Sequence variants of a minibinder against azurin-2

The surface that this binder covers on azurin-2, a copper protein from Alcaligenes xylosoxydans xylosoxydans, is a methionine-rich patch built mostly from loops. The binder has 63 residues and three helices.

Target sequence: AQCEATVESNDAMQYNVKEIVVDKSCKQFTMHLKHVGKMAKVAMGHNLVLTKDADKQAVATDGMGAGLAQDYVKAGDTRVIAHTKVIGGGESDSVTFDVSKIAAGENYAYFCSFPGHWAMMKGTLKLGS

Starting binder: MSLEEQKRDMRMEALILFLRVRRFIRRRDAGLGTPEENEDDAGESDADAREAFEHTMRIINNE

Folding the sequences together gives this model.
Amino acid sequence: AQCEATVESNDAMQYNVKEIVVDKSCKQFTMHLKHVGKMAKVAMGHNLVLTKDADKQAVATDGMGAGLAQDYVKAGDTRVIAHTKVIGGGESDSVTFDVSKIAAGENYAYFCSFPGHWAMMKGTLKLGS
Amino acid sequence: MSLEEQKRDMRMEALILFLRVRRFIRRRDAGLGTPEENEDDAGESDADAREAFEHTMRIINNE
């Protein structure tokens, strides 16, 4: 089974996919983020932040205060299952997490926590069959 | 959350970001800030920050 997914992001504040399904046979899962745009990290940076769906708005809001140096993720935020760095145009980053951290039947979200992005840049993640 | 509420939040966050970036640029140019802060996007100007903000606002407003 394939235990990885690639998400592209761009200068229009878009992800190219809306759903990630993690095969239940996977022990670890890797999310790859590519920024296919050209804008600088400070202006149009993107990351992937994985949380329970119910937590995404609070995590994004707290992340804004953490600043770019902390990848717009509050230090020690236990609601965050995994996150990439914030990247700019032409860059890539990846993060791997233990599938044991997600449960069947629970709704998860991946989103960009760069200020102003989470409402447009989001998708769902679930543990599959 | 309604689309209008989402757009309002996005505009507010974009504005807050712009003001923080502008403050950063001005502090850097005045010789303040840490080397690590100044190393990130050291080539950005006030004009660049404004152009990025206007770009973001056009995206939000055309949504």

All structures and binding outcomes here are computed, not measured. Each mutant is built on and compared with the reference, the best design so far. Residues belong to the binder unless assigned to the target.

Problem: M1 grazes target Q57, while E63, at the opposite end, rests on target M120. Does M1→Q/E63→Q favour binding or disfavour it?

Solution: The prediction favours it, and this mutant becomes the reference. Q1 brushes target Q57 and W118, and Q63 stays on target M120. Removing a charge beside methionine may help, though either replacement could be responsible.

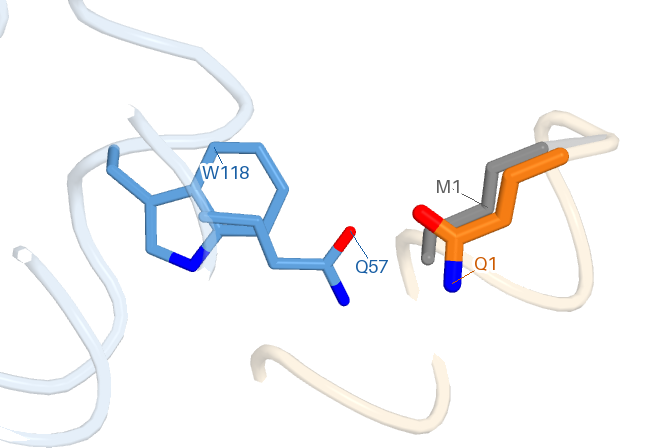
M1→Q beside target Q57 and W118, with the old side chain gray, the new one orange and target residues blue. Dashes in these pictures mark polar contacts in a single prediction; some don't hold up in repeat predictions, and the text doesn't count them.

Problem: Loop residue A42 lightly touches target V42, and Q63 lies against target M120. Is binding preserved in A42→I/Q63→L?

Solution: No, predicted binding is reduced. I42 settles against target V42 and L63 keeps target M120, so the contacts do not explain the loss.

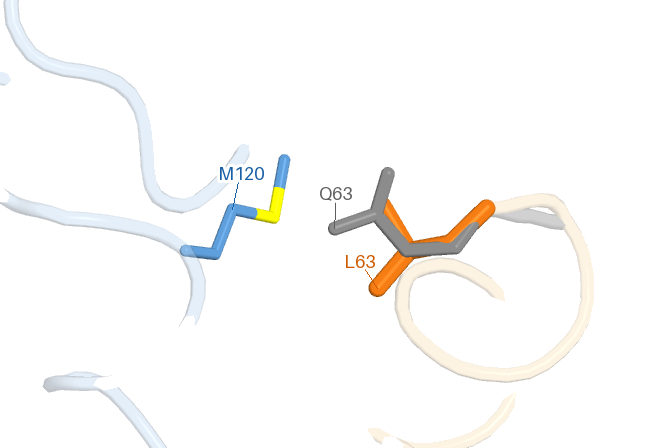
Q63→L beside target M120.

Problem: D9 in helix 1 skims target Q57, and D40 in helix 2 has no steady partner. Does D9→I/D40→M bind more tightly than the reference?

Solution: Yes, it is predicted to, and both replacements carry forward. I9 brushes target Q57 and W118, while M40 meets target L68 and A69. Elsewhere, V21 and E36 engage target V42 and A69, as I16 and A52 loosen from target M64 and A43. Trading acids for hydrophobic side chains plausibly suits this nonpolar surface.

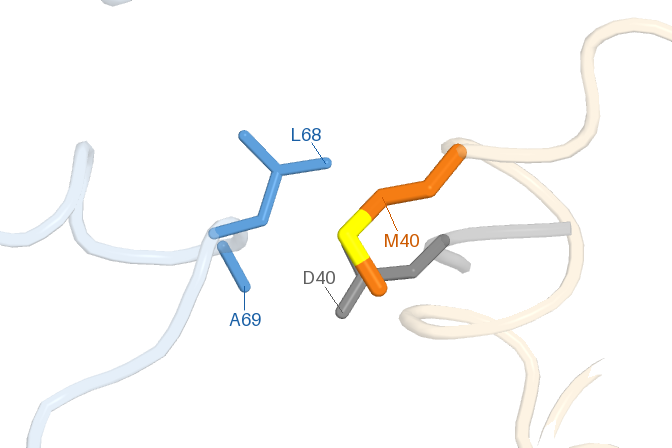
D40→M beside target L68 and A69.

Problem: E13 in helix 1 lies against target M64, P115 and G116, hydrogen-bonding to that glycine's backbone. I59 in helix 3 contacts target A12, M13 and M120. Does E13→N/I59→R make the association less stable?

Solution: Yes, far less stable in the model, with no reliable bound arrangement. Asparagine may be too short for the hydrogen bond, and arginine would bring charge among nonpolar groups.

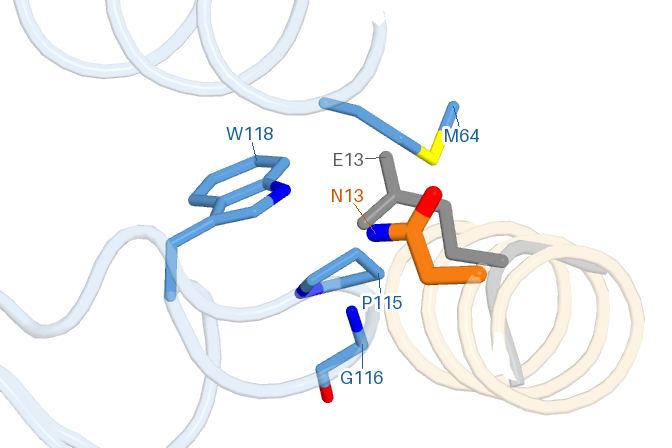
E13→N laid onto the earlier design's pose, with target M64, P115, G116 and W118.

Problem: Q6 in helix 1 sits on target A119, and Q63 on target M120. Does Q6→N/Q63→R favour binding or disfavour it?

Solution: It disfavours predicted binding. Both contacts survive, and R63 adds a hydrogen bond to the backbone of target A119. However, it also approaches target K122, and repulsion between the positive charges may outweigh that gain.

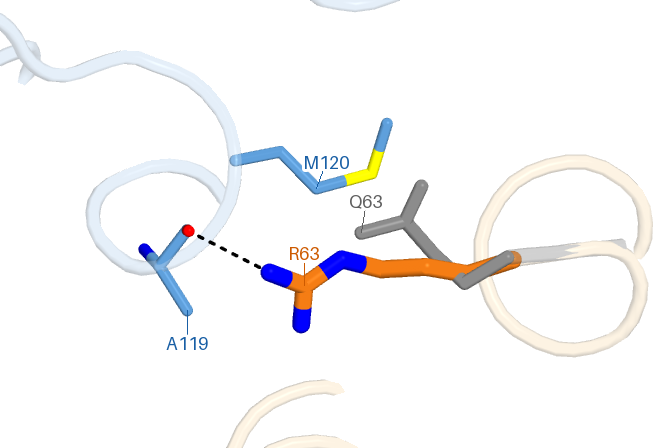
Q63→R beside target A119 and M120.

Problem: H55 in helix 3 hydrogen-bonds to the backbone of target D11 and leans on target M39. Is binding preserved in H55→F?

Solution: No, computed binding falls sharply, and the binder cannot be placed with confidence. Phenylalanine lacks histidine's ring nitrogens, so the missing hydrogen bond is a likely cause.

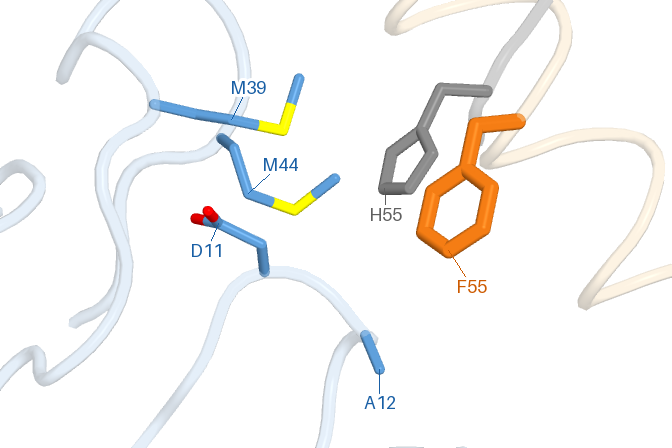
H55→F with target D11, A12, M39 and M44.

Problem: Loop residue E44 rests on target V42, and A52 in helix 3 grazes target M39 and A43. Does E44→D/A52→G bind more tightly than the reference?

Solution: No, less tightly, the model predicts. The shorter D44 only just reaches target V42, while G52 keeps its faint contacts. Reduced packing could be to blame, as could glycine's tendency to loosen helices.

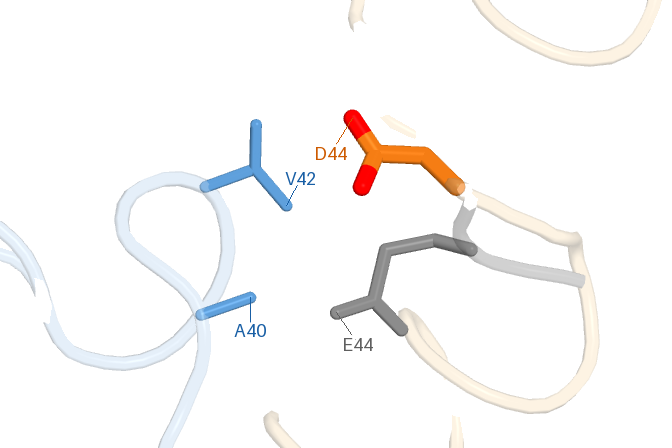
E44→D beside target A40 and V42.

Problem: Q6 touches target A119, while H55 engages target D11 and M39. Does Q6→L/H55→F make the association less stable?

Solution: Yes, the modelled association is much less stable. L6 retains target A119, and F55 lies against target M39 and M44 without the bond to target D11. I16 and A52 regain their contacts, and E36 loses its own. Added nonpolar contact apparently cannot substitute for histidine's hydrogen bond.

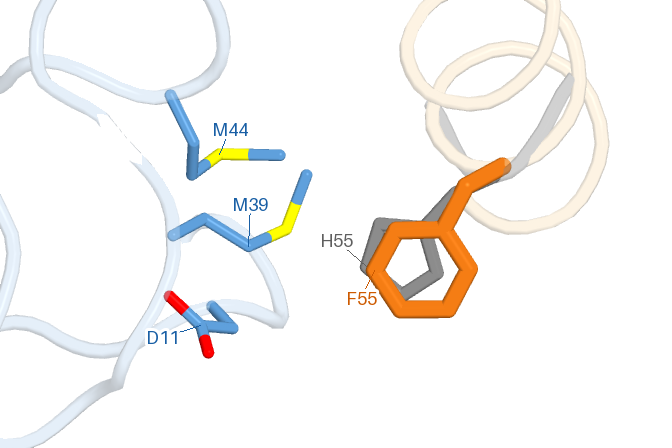
H55→F with target D11, M39 and M44.

Problem: Q1 skims target Q57 and W118, and E13 holds the backbone of target G116 beside target M64 and P115. Does Q1→R/E13→W favour binding or disfavour it?

Solution: It strongly disfavours computed binding, and no dependable pose emerges. Bulky tryptophan probably cannot reproduce glutamate's fit, though R1 may contribute too.

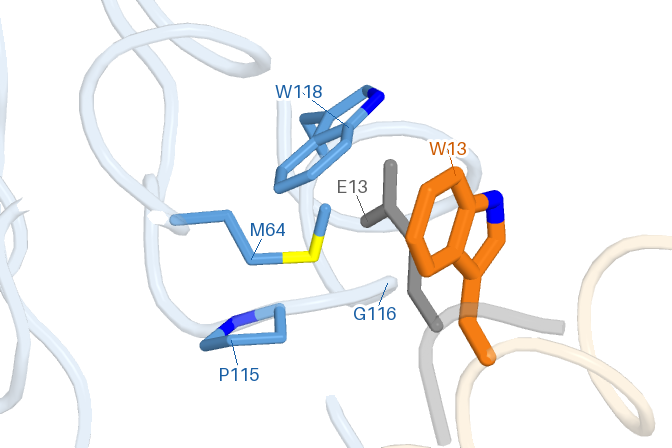
E13→W with target M64, P115, G116 and W118.

Problem: I59 nestles among target A12, M13 and M120. Is binding preserved in I59→F?

Solution: No, predicted binding is greatly reduced, and the binder's placement is uncertain. Being hydrophobic seems insufficient here: a broad, rigid ring may not fit where isoleucine does.

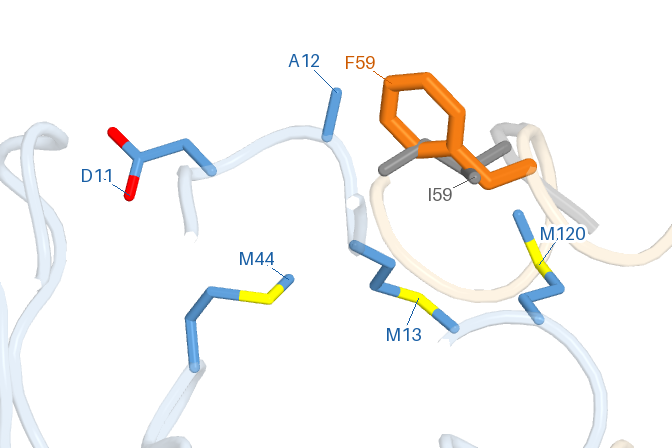
I59→F with target D11, A12, M13, M44 and M120.

Problem: F24 in helix 1 makes no lasting target contact, and Q63 rests on target M120. Does F24→M/Q63→L bind more tightly than the reference?

Solution: No, about as tightly in the prediction, so the reference stands. M24 remains unengaged, L63 keeps target M120, and M40 slips off target L68. Leucine looks tolerable at 63, hinting that A42→I caused the earlier loss.

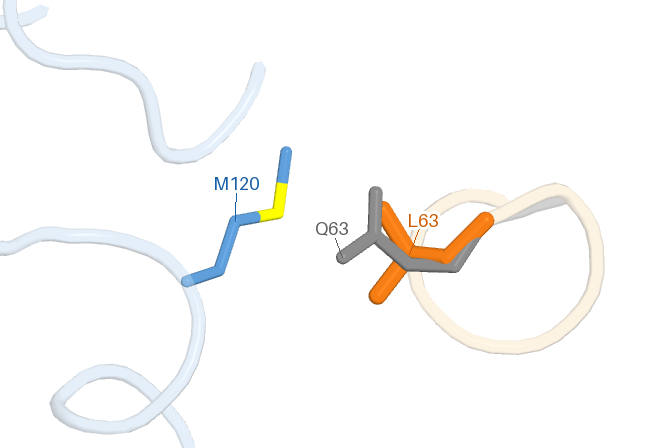
Q63→L beside target M120.

Problem: I59 presents a branched hydrocarbon to target A12, M13 and M120. Does I59→N make the association less stable?

Solution: Yes, computed stability drops steeply. N59 keeps target A12 and M13 and hydrogen-bonds to the backbone of target D11, but loses target M120. A52 gains a contact and E36 loses one. The new bond probably cannot repay the lost packing and the burial of a polar group.

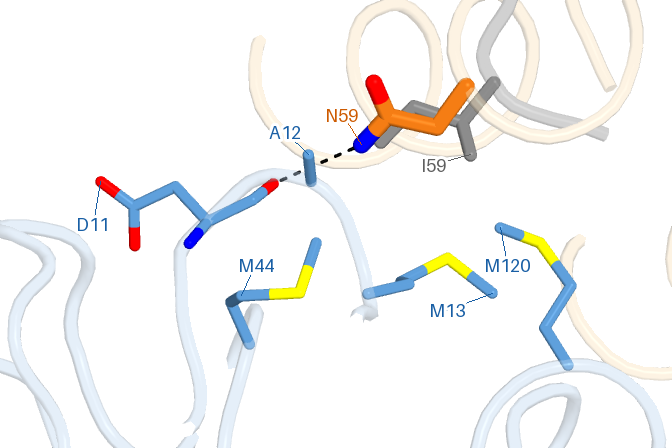
I59→N with target D11, A12, M13, M44 and M120.

Problem: D41 in helix 2 has no consistent target contact in the reference. Does D41→V favour binding or disfavour it?

Solution: It strongly favours predicted binding, giving a new reference. V41 has no steady partner either, but neighbouring M40 now reaches target V42. The effect may be indirect, through removing a charge or repositioning helix 2; the contacts alone do not settle it.

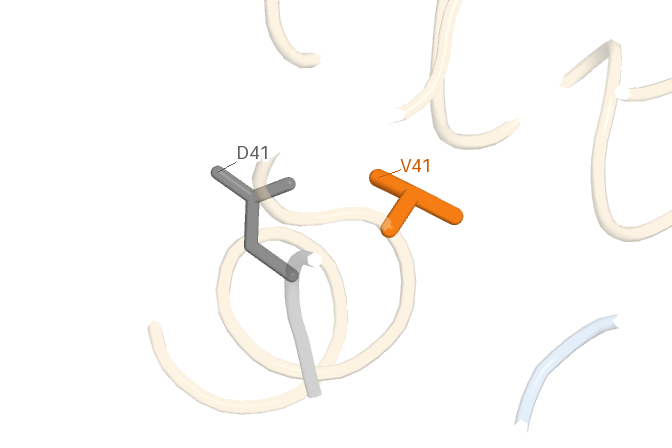
D41→V, with no target residue close enough to draw.

Problem: M10 in helix 1 covers target G116, A119 and M120. Is binding preserved in M10→K?

Solution: No, it is predicted to be far weaker, without a trustworthy pose. Lysine is similarly long and flexible, but burying its charge against these nonpolar residues is likely to be costly.

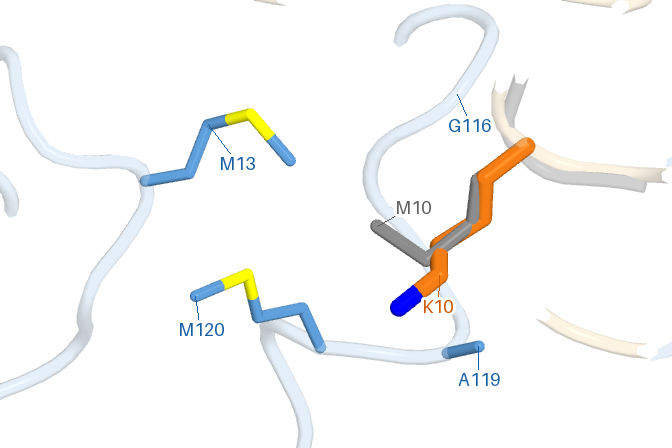
M10→K with target M13, G116, A119 and M120.

Problem: Q6 meets target A119, and M10 spans target G116, A119 and M120. Does Q6→W/M10→L bind more tightly than the reference?

Solution: No, modelled binding is about equal, and neither replacement is kept. Both positions retain their partners and add target W118, with W6 also reaching target Q57. E13 gains a hydrogen bond to target W118, while L17 loses target P115. Leucine seems an adequate hydrophobic stand-in, at least alongside W6.

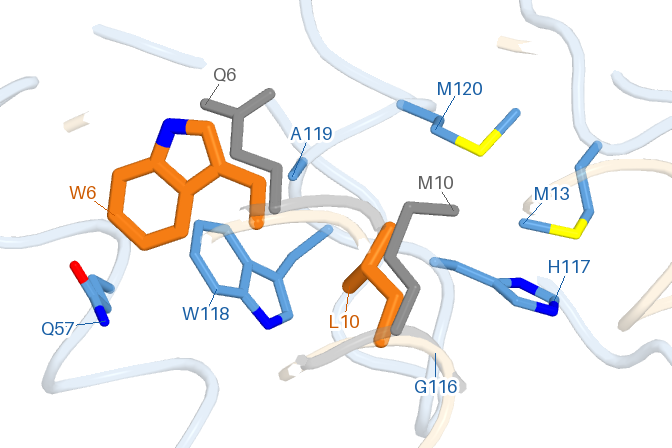
Q6→W/M10→L with target residues including Q57, G116, W118, A119 and M120.

Problem: M40 bridges target V42 and L68, while T56 in helix 3 grazes target M13, A43 and M44. Does M40→Q/T56→I make the association less stable?

Solution: No, predicted stability is about the same, and the reference stays. Q40 keeps only target L68, I56 presses against target M44, and L17 loses target P115. The gains and losses may cancel.

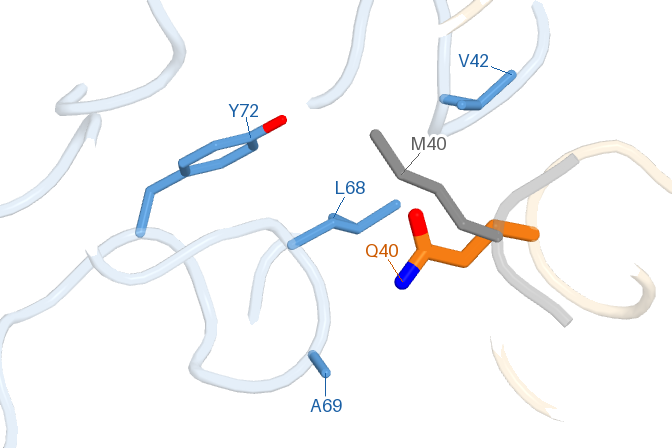
M40→Q with target V42, L68, A69 and Y72.

The best design overall is M1→Q/D9→I/D40→M/D41→V/E63→Q. It has a confidently modelled interface and is predicted to bind far better than the start.

Final binder: QSLEEQKRIMRMEALILFLRVRRFIRRRDAGLGTPEENEMVAGESDADAREAFEHTMRIINNQ

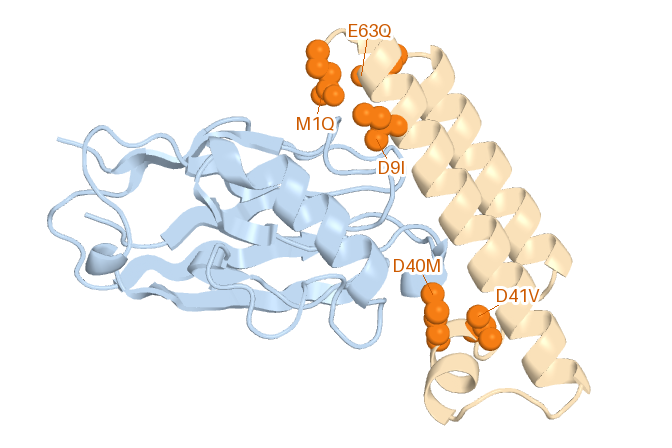
The final complex, with the target pale blue, the binder pale orange and side chains that differ from the start as orange spheres.

The predictions favour a binder that meets this patch with well-fitted hydrophobic side chains and hydrogen bonds to its backbone. Position 59 prefers isoleucine to aromatic or polar alternatives, and position 10 suits methionine or perhaps leucine, but not lysine. Histidine at 55 supplies a bond to target D11 that phenylalanine cannot. E13 appears to play a similar role at target G116, although it is never replaced alone. L17, R20 and V21 also line the interface but are untested.

Around the edge, the predictions favour valine over aspartate at 41 and, on the evidence of paired replacements, uncharged residues at 9, 40 and 63. They argue against positive charge near target K122, against trimming E44 and A52 together, and above all against charge or ill-fitting bulk where the binder meets the target's methionines.